User: How can a nanobody grip a site that combines exposed strand backbone, greasy helical side chains and acidic groups? The target is a PqqD family protein from a Gammaproteobacteria bacterium.

Target sequence: MYPKQRDGITIQAVGDEMVVLDQDNDQIHQLNATASLILSHCDGEQSELMIADELVRQFDIDQGAAISDVQNAIVQLRELALVH

Starting nanobody: EVQLVESGGGLVQPGGSLRLSCAASGRSISGFDMGWFRQAPGQEREFVALISPSGDSTDYSDSAKGRFTISRDNAKNTVYLQMNSLKPEDTGVYFCAAKIPILVGFEYWGQGTQVTVSS

A model of the two together, with the target as the first chain:
């Protein structure tokens, strides 16, 4: 299934990073720049591959590395309950 | 939940060596960035070394470069810090820490192990 931000979070951008307030779990997370970009595209309508293509464009990195980064980030975002 | 327990600290002469170990339990650390920090009395905790989940990438503070080596054995759920050419300035409590790679800060910390470098 395509990754989607959980409805109970509030996101505030700070430069290239995001601070995510999870009021349901009383947690605050500060994501690095790569994970912030990935989270911003987790709208339930973009595949991991589509998100990886955006990383390639924005960070000028190898596509294989971008796919791996997105896959790992989505696993971690789901473990933090920030993404479905 | 990750629990981290440091060991291998002690009293050593200037120029000596120590090897610190950080045993993890609760979860595998194979997916975490792992780091070492140290704190001298009256000082803020300072960064010493960092190692990526696979072990392919490492980073060191200026004071640690060339003298300290961080390594990991994911099969043993353990991280190491080899400290060579120790100086009195290296004296402090050394902490192991684990970071979720997508986050900026470290999530899990050990209790620390004392390293004392004195003649």
């Amino acid at each position: 299934m395509y990754p989607k931000q959980r409805d109970g979070i509030t996101i505030q951008a700070v430069g290239d990073e995001m601070v995510v307030l999870d009021q349901d779990n009383d947690q605050i997370h500060q994501l690095n720049a790569t994970a912030s970009l990935i989270l911003s595209h987790c709208d339930g309508e973009q595949s991991e591959l589509m998100i990886a293509d955006e990383l390639v464009r924005q960070f000028d990195i190898d596509q294989g590395a971008a796919i791996s980064d997105v896959q790992n980030a989505i696993v971690q975002l789901r473990e933090l309950a920030l993404v479905h | 939940e990750v629990q981290l327990v440091e060991s291998g600290g002690g009293l050593v002469q200037p120029g000596g060596s120590l090897r610190l170990s950080c045993a993890a339990s609760g979860r595998s650390i194979s997916g975490f960035d792992m780091g070492w920090f140290r704190q001298a009395p009256g000082q803020e905790r300072e960064f010493v070394a960092l190692i990526s989940p696979s072990g392919d990438s490492t980073d060191y503070s200026d004071s640690a470069k060339g003298r300290f080596t961080i390594s990991r054995d994911n099969a043993k759920n353990t991280v190491y810090l080899q400290m060579n050419s120790l100086k009195p300035e290296d004296t402090g409590v050394y902490f192991c820490a684990a970071k979720i790679p997508i986050l900026v800060g470290f999530e899990y910390w050990g209790q620390g192990t004392q390293v004392t470098v004195s003649s």

Advisor: It has to satisfy polar groups while covering nonpolar surface. The starting design relies mainly on CDR3, which pairs with the backbone of target Gln30 and Asn32 and rests against helical Gln76 and Leu80. Numbering is sequential along each chain, without an antibody scheme. All structures and binding effects here are computed predictions; none is measured.

User: With that design as the reference, what does I100Y+V104T do? In CDR3, Ile100 touches target Gln76, while Val104 pairs with Gln30's backbone and touches Asn32.

Advisor: Predicted binding is improved, so this candidate becomes the reference. Tyr100 spreads across target Gln76, Glu79 and Leu80, and Thr104 adds a hydrogen bond to Gln30's backbone. Either could be responsible.

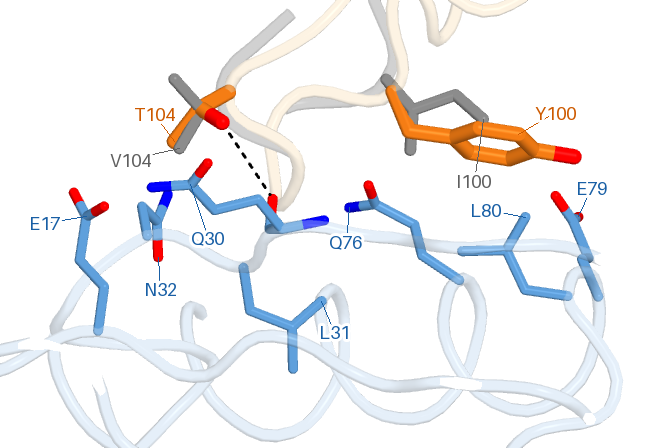
I100Y+V104T near target Gln30, Asn32, Gln76, Glu79 and Leu80, with old side chains gray, new ones orange and target residues blue. Dashes in these pictures mark polar contacts in a single prediction; only those that persist from model to model count as bonds in the text.

User: What about Y100I+L103Q? Tyr100 covers that helical patch, and neighboring Leu103 touches target Leu31 and Leu80.

Advisor: Computed binding goes down sharply, and no reliable pose emerges. Losing the ring or putting an amide against leucines could each be costly.

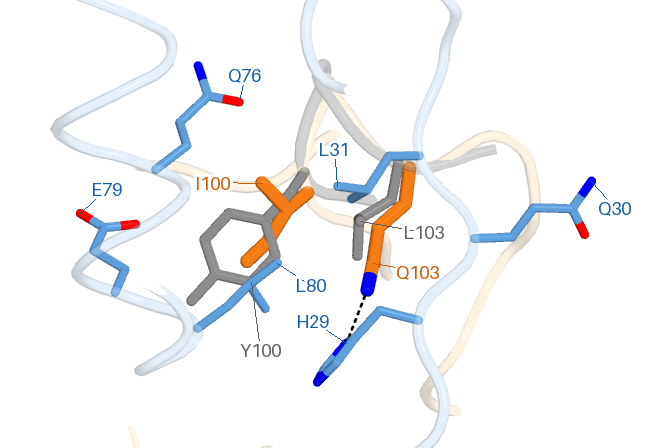
Y100I+L103Q with target Leu31, Gln76, Glu79 and Leu80.

User: And I102Q+L103Y? Besides Leu103, this replaces Ile102, which nestles against target Ala35, Ala73, Gln76 and Leu77 and hydrogen-bonds through its backbone to Asn32 and Gln76.

Advisor: This is expected to be a much weaker binder, with uncertain placement. Glutamine may suit that largely nonpolar pocket poorly, though its effect cannot be separated from the tyrosine's.

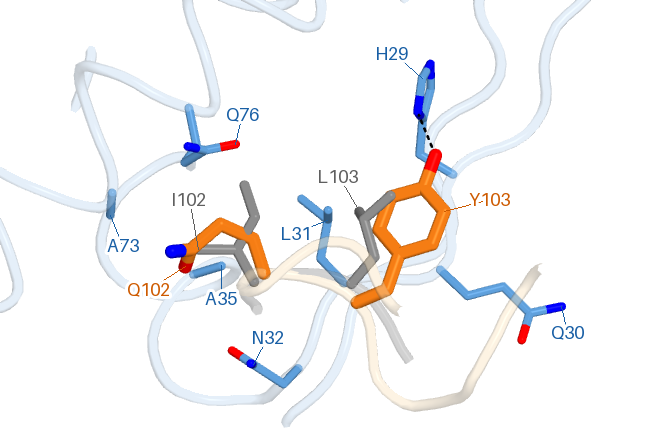
I102Q+L103Y with target Leu31, Asn32, Ala35, Ala73 and Gln76.

User: Arg27 in CDR1 forms a salt bridge with target Glu79. How does R27S fare?

Advisor: Predicted binding is essentially unchanged, and the reference keeps arginine. Ser27 makes no lasting contact, suggesting that the bridge contributes little, perhaps because water competes for the charges.

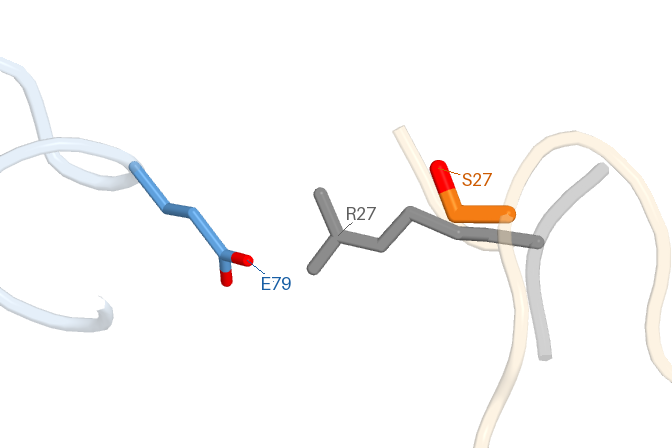
R27S beside target Glu79.

User: T104I replaces the threonine that hydrogen-bonds to target Gln30 and touches Asn32. What happens?

Advisor: The predicted effect is positive, and Ile104 is carried forward. It keeps the backbone pairing and additionally reaches target Glu17 and Leu31, while the binder's Tyr100 gains a hydrogen bond to Glu79. Broader packing plausibly outweighs the lost hydroxyl here.

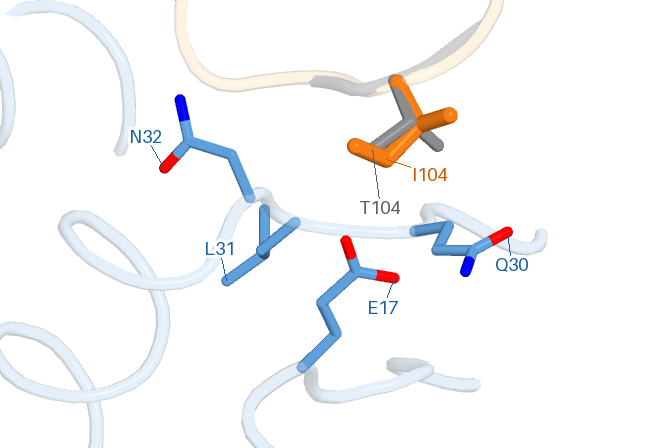
T104I with target Glu17, Gln30, Leu31 and Asn32.

User: How does Y100L+I104F compare, changing both the tyrosine at target Glu79 and the isoleucine along the strand?

Advisor: It is predicted to diminish binding greatly, and the model cannot settle on a pose. Leucine lacks tyrosine's hydroxyl and phenylalanine may crowd the strand, but neither is tested alone.

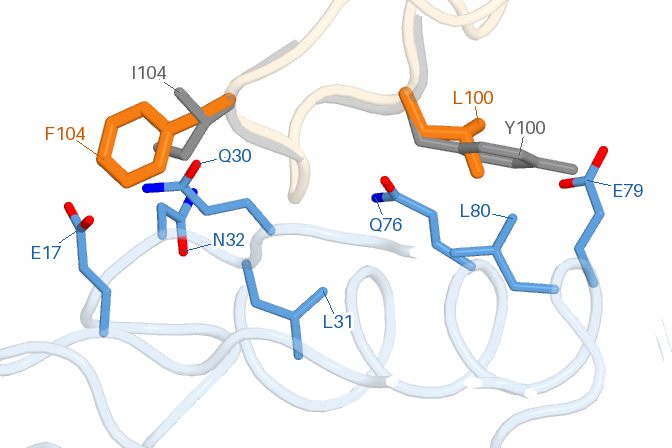
Y100L+I104F with target Glu17, Gln30, Asn32, Gln76 and Glu79.

User: Take Y100E, where the tyrosine lies on target Gln76, Glu79 and Leu80.

Advisor: Predicted binding is heavily reduced. Glu100 sits close to Glu79, so like charges probably repel. The binder's Glu107 also loses its hydrogen bond to target His29.

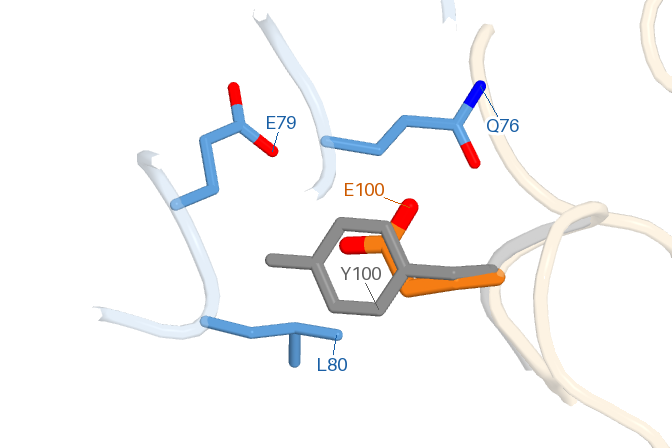
Y100E facing target Gln76, Glu79 and Leu80.

User: What of L103P+I104N? Leu103 now touches target Leu80, and Ile104 lies along Gln30, Leu31 and Asn32.

Advisor: The predicted effect is strongly negative, with no dependable pose. Proline could distort the loop's backbone pairing, and asparagine could sacrifice nonpolar packing.

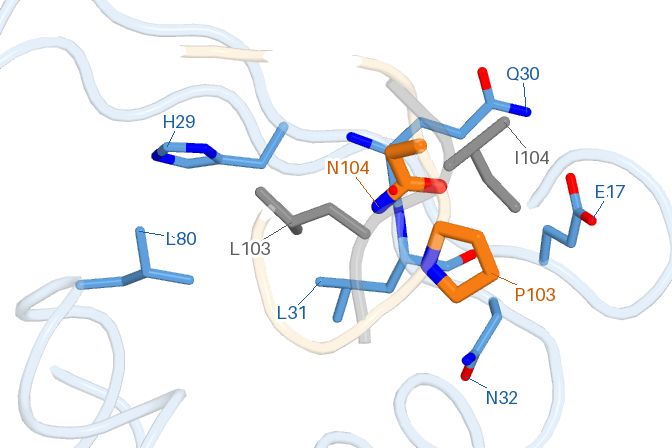
L103P+I104N laid onto the reference's pose, with target Gln30, Leu31, Asn32 and Leu80.

User: Y100I by itself swaps the tyrosine bonded to target Glu79 for the original residue. What follows?

Advisor: Computed binding goes down a long way. Ile100 touches target Gln76 and Leu80 but misses Glu79, and the Glu107 bond to target His29 disappears. This isolates tyrosine's value, which likely comes from its reach and hydroxyl.

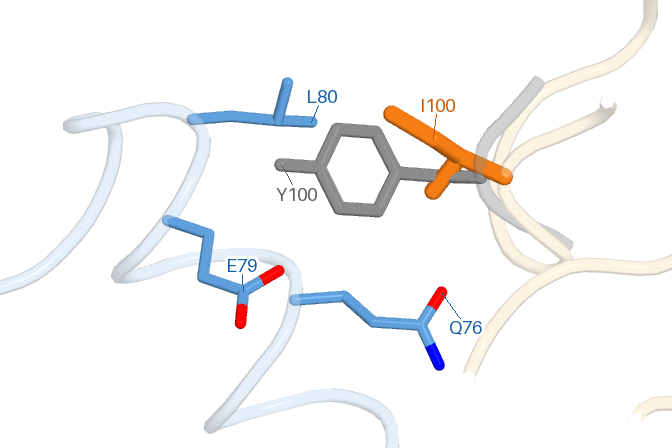
Y100I against target Gln76, Glu79 and Leu80.

User: And Y100H, putting a different ring on that same helical patch?

Advisor: It is expected to be a weaker binder, though the drop is smaller than with isoleucine. His100 hydrogen-bonds to target Glu79 and touches Gln76 and Leu80, but no longer packs against Glu79, and Glu107 again loses its bond. The hydrogen bond apparently replaces only part of what tyrosine offers.

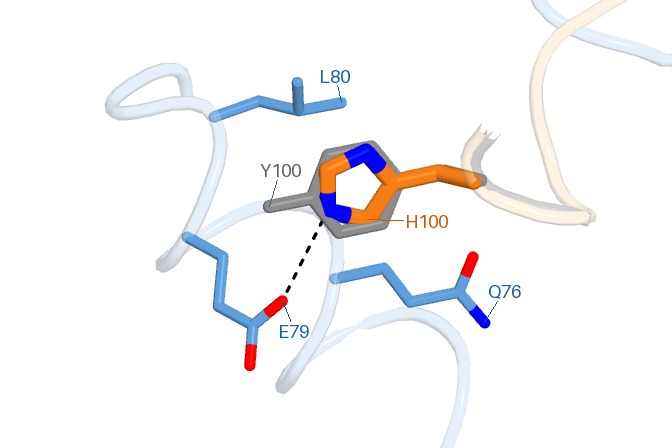
Y100H alongside target Gln76, Glu79 and Leu80.

User: What does L103H do to the leucine contact with target Leu80?

Advisor: Predicted binding is greatly reduced. His103 still touches Leu80 and hydrogen-bonds to target His29, but the binder's Tyr100 loses hold of Glu79. The new bond may come at the price of a shifted loop.

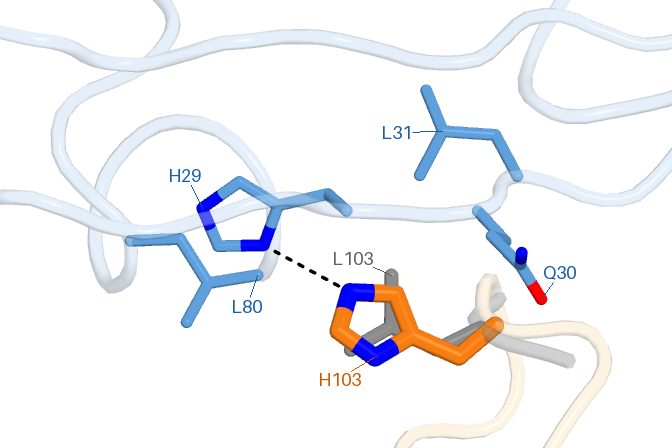
L103H near target His29, Leu31 and Leu80.

User: Consider I102P, at the residue that fills the helical pocket and pairs with target Asn32.

Advisor: Computed binding goes down steeply, leaving no trustworthy pose. Proline has no backbone NH to donate and a different shape, so it probably disrupts both pairing and pocket filling.

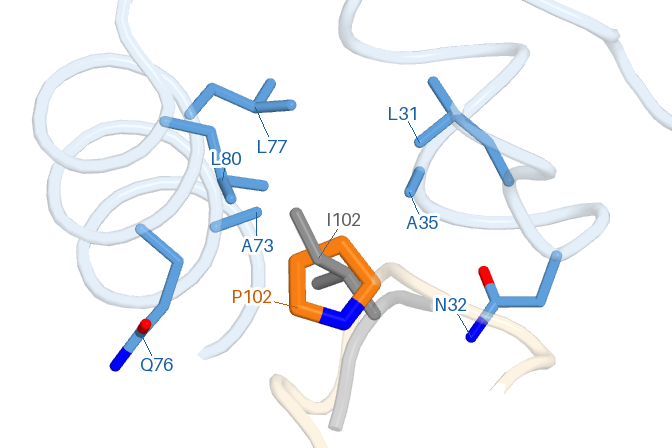
I102P with target Asn32, Ala35, Ala73, Gln76 and Leu77.

User: How about L103Y alone, again replacing the leucine against target Leu80?

Advisor: This candidate is expected to be a far weaker binder. Tyr103 hydrogen-bonds to target His29 and touches Leu31 and Leu80, yet Tyr100 comes away from Gln76 and Glu79. As with histidine, a ring here seems to disturb the neighboring contacts.

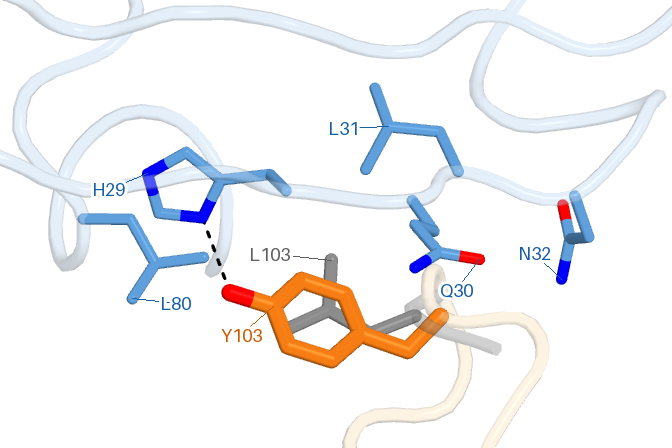
L103Y among target His29, Leu31 and Leu80.

User: Gly105 in CDR3 has no persistent contact with the target. What comes of G105N?

Advisor: It is predicted to boost binding and joins the reference. Asn105 hydrogen-bonds to the backbone of target Ile28 and Gln30 and lies against Gln30. An amide can both donate and accept hydrogen bonds, which likely suits this exposed strand.

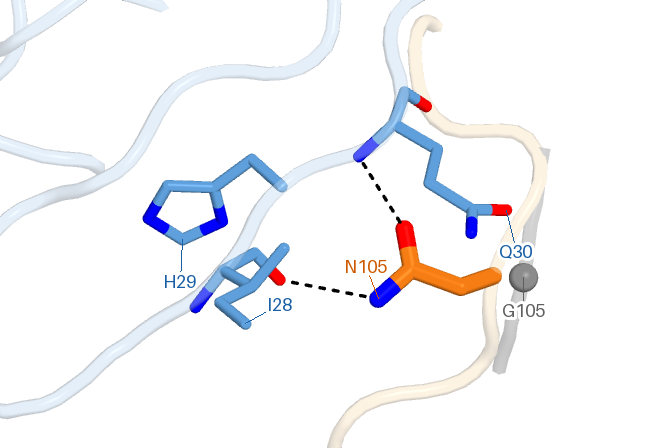
G105N beside target Ile28, His29 and Gln30.

User: In that background, what about I104T? The isoleucine touches target Glu17, Gln30, Leu31 and Asn32.

Advisor: Predicted binding is about the same, so Ile104 stays. Thr104 keeps the backbone pairing and Asn32 contact, trading the other packing for a hydrogen bond to Gln30's backbone. Isoleucine's earlier advantage may depend on residue 105, though the contacts do not explain why.

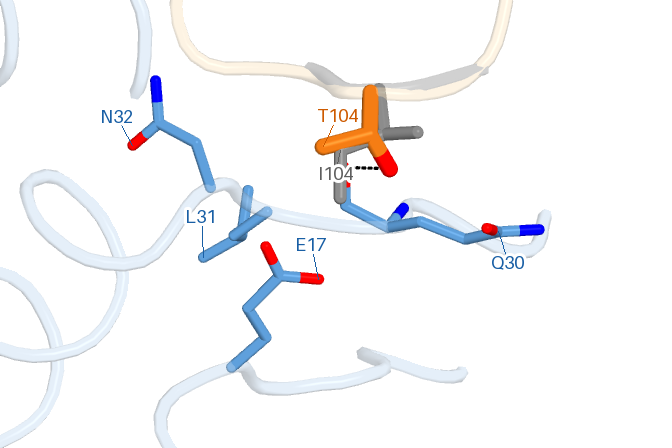
I104T with target Glu17, Gln30, Leu31 and Asn32.

User: And L103T, at the leucine resting on target Leu80?

Advisor: The predicted effect is large and negative. Thr103 only grazes target Gln30, Leu31 and Leu80, while Tyr100 loses its bond to Glu79 and Asn105 its bond to Ile28. Threonine is probably too short to seat the loop.

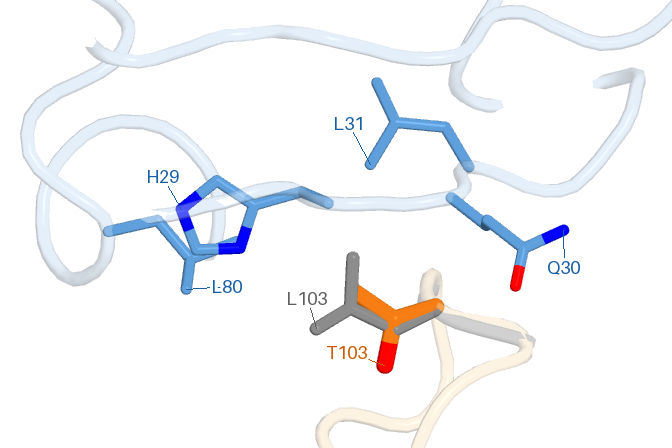
L103T near target Gln30, Leu31 and Leu80.

User: What about S28T+I104T? Ser28 in CDR1 has no stable target contact, and Ile104 lies along the strand.

Advisor: Computed binding holds level, and the reference stands. Thr28 also makes no lasting contact, and Thr104 repeats its hydrogen bond to target Gln30, consistent with both swaps being neutral.

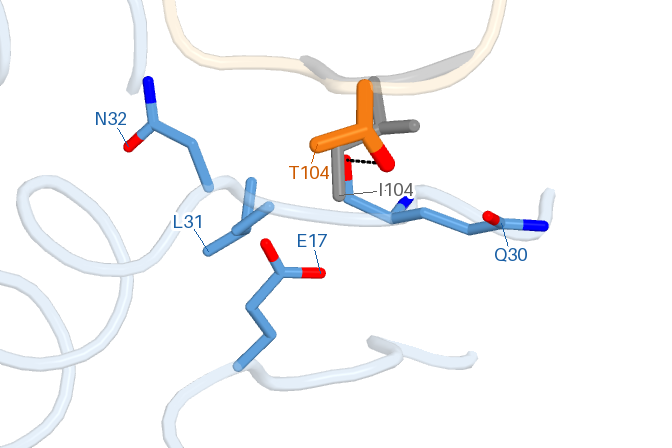
I104T in this candidate, with target Glu17, Gln30, Leu31 and Asn32.

User: Which design comes out best overall?

Advisor: The one carrying I100Y+V104I+G105N, which has a confidently modelled interface and is expected to be a much stronger binder than the start.

Final nanobody: EVQLVESGGGLVQPGGSLRLSCAASGRSISGFDMGWFRQAPGQEREFVALISPSGDSTDYSDSAKGRFTISRDNAKNTVYLQMNSLKPEDTGVYFCAAKYPILINFEYWGQGTQVTVSS

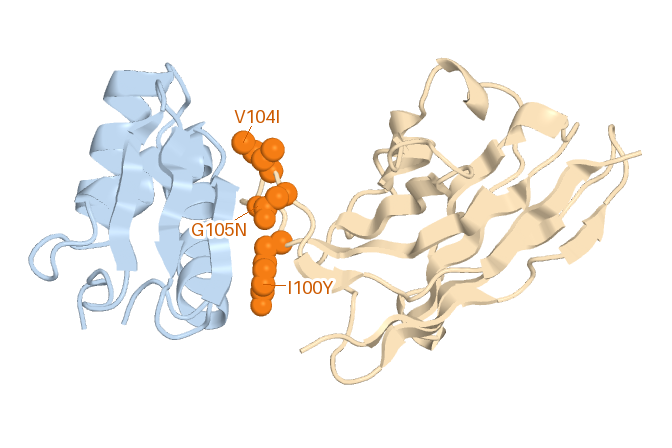
The final complex, with the target pale blue, the binder pale orange and side chains that differ from the start as orange spheres.

User: What does this target want from a binder?

Advisor: The predictions favor a CDR3 that pairs with the target's strand backbone while packing against its helices. On the helical side, that means tyrosine at binder position 100 to cover Gln76 and Leu80 and bond to Glu79, isoleucine at 102 for the pocket lined by Ala35, Ala73 and Leu77, and leucine at 103 against Leu80.

Along the strand, they favor a beta-branched residue at 104, either isoleucine or threonine once Asn105 is present, and asparagine at 105 for the backbone of target Ile28 and Gln30. The binder's Glu107 adds a bond to His29, though it is never varied, and the Arg27 salt bridge appears dispensable.

They disfavor an acid or a smaller side chain at 100, proline at 102, and rings or a short polar residue at 103, where even a new hydrogen bond fails to make up for the contacts lost nearby.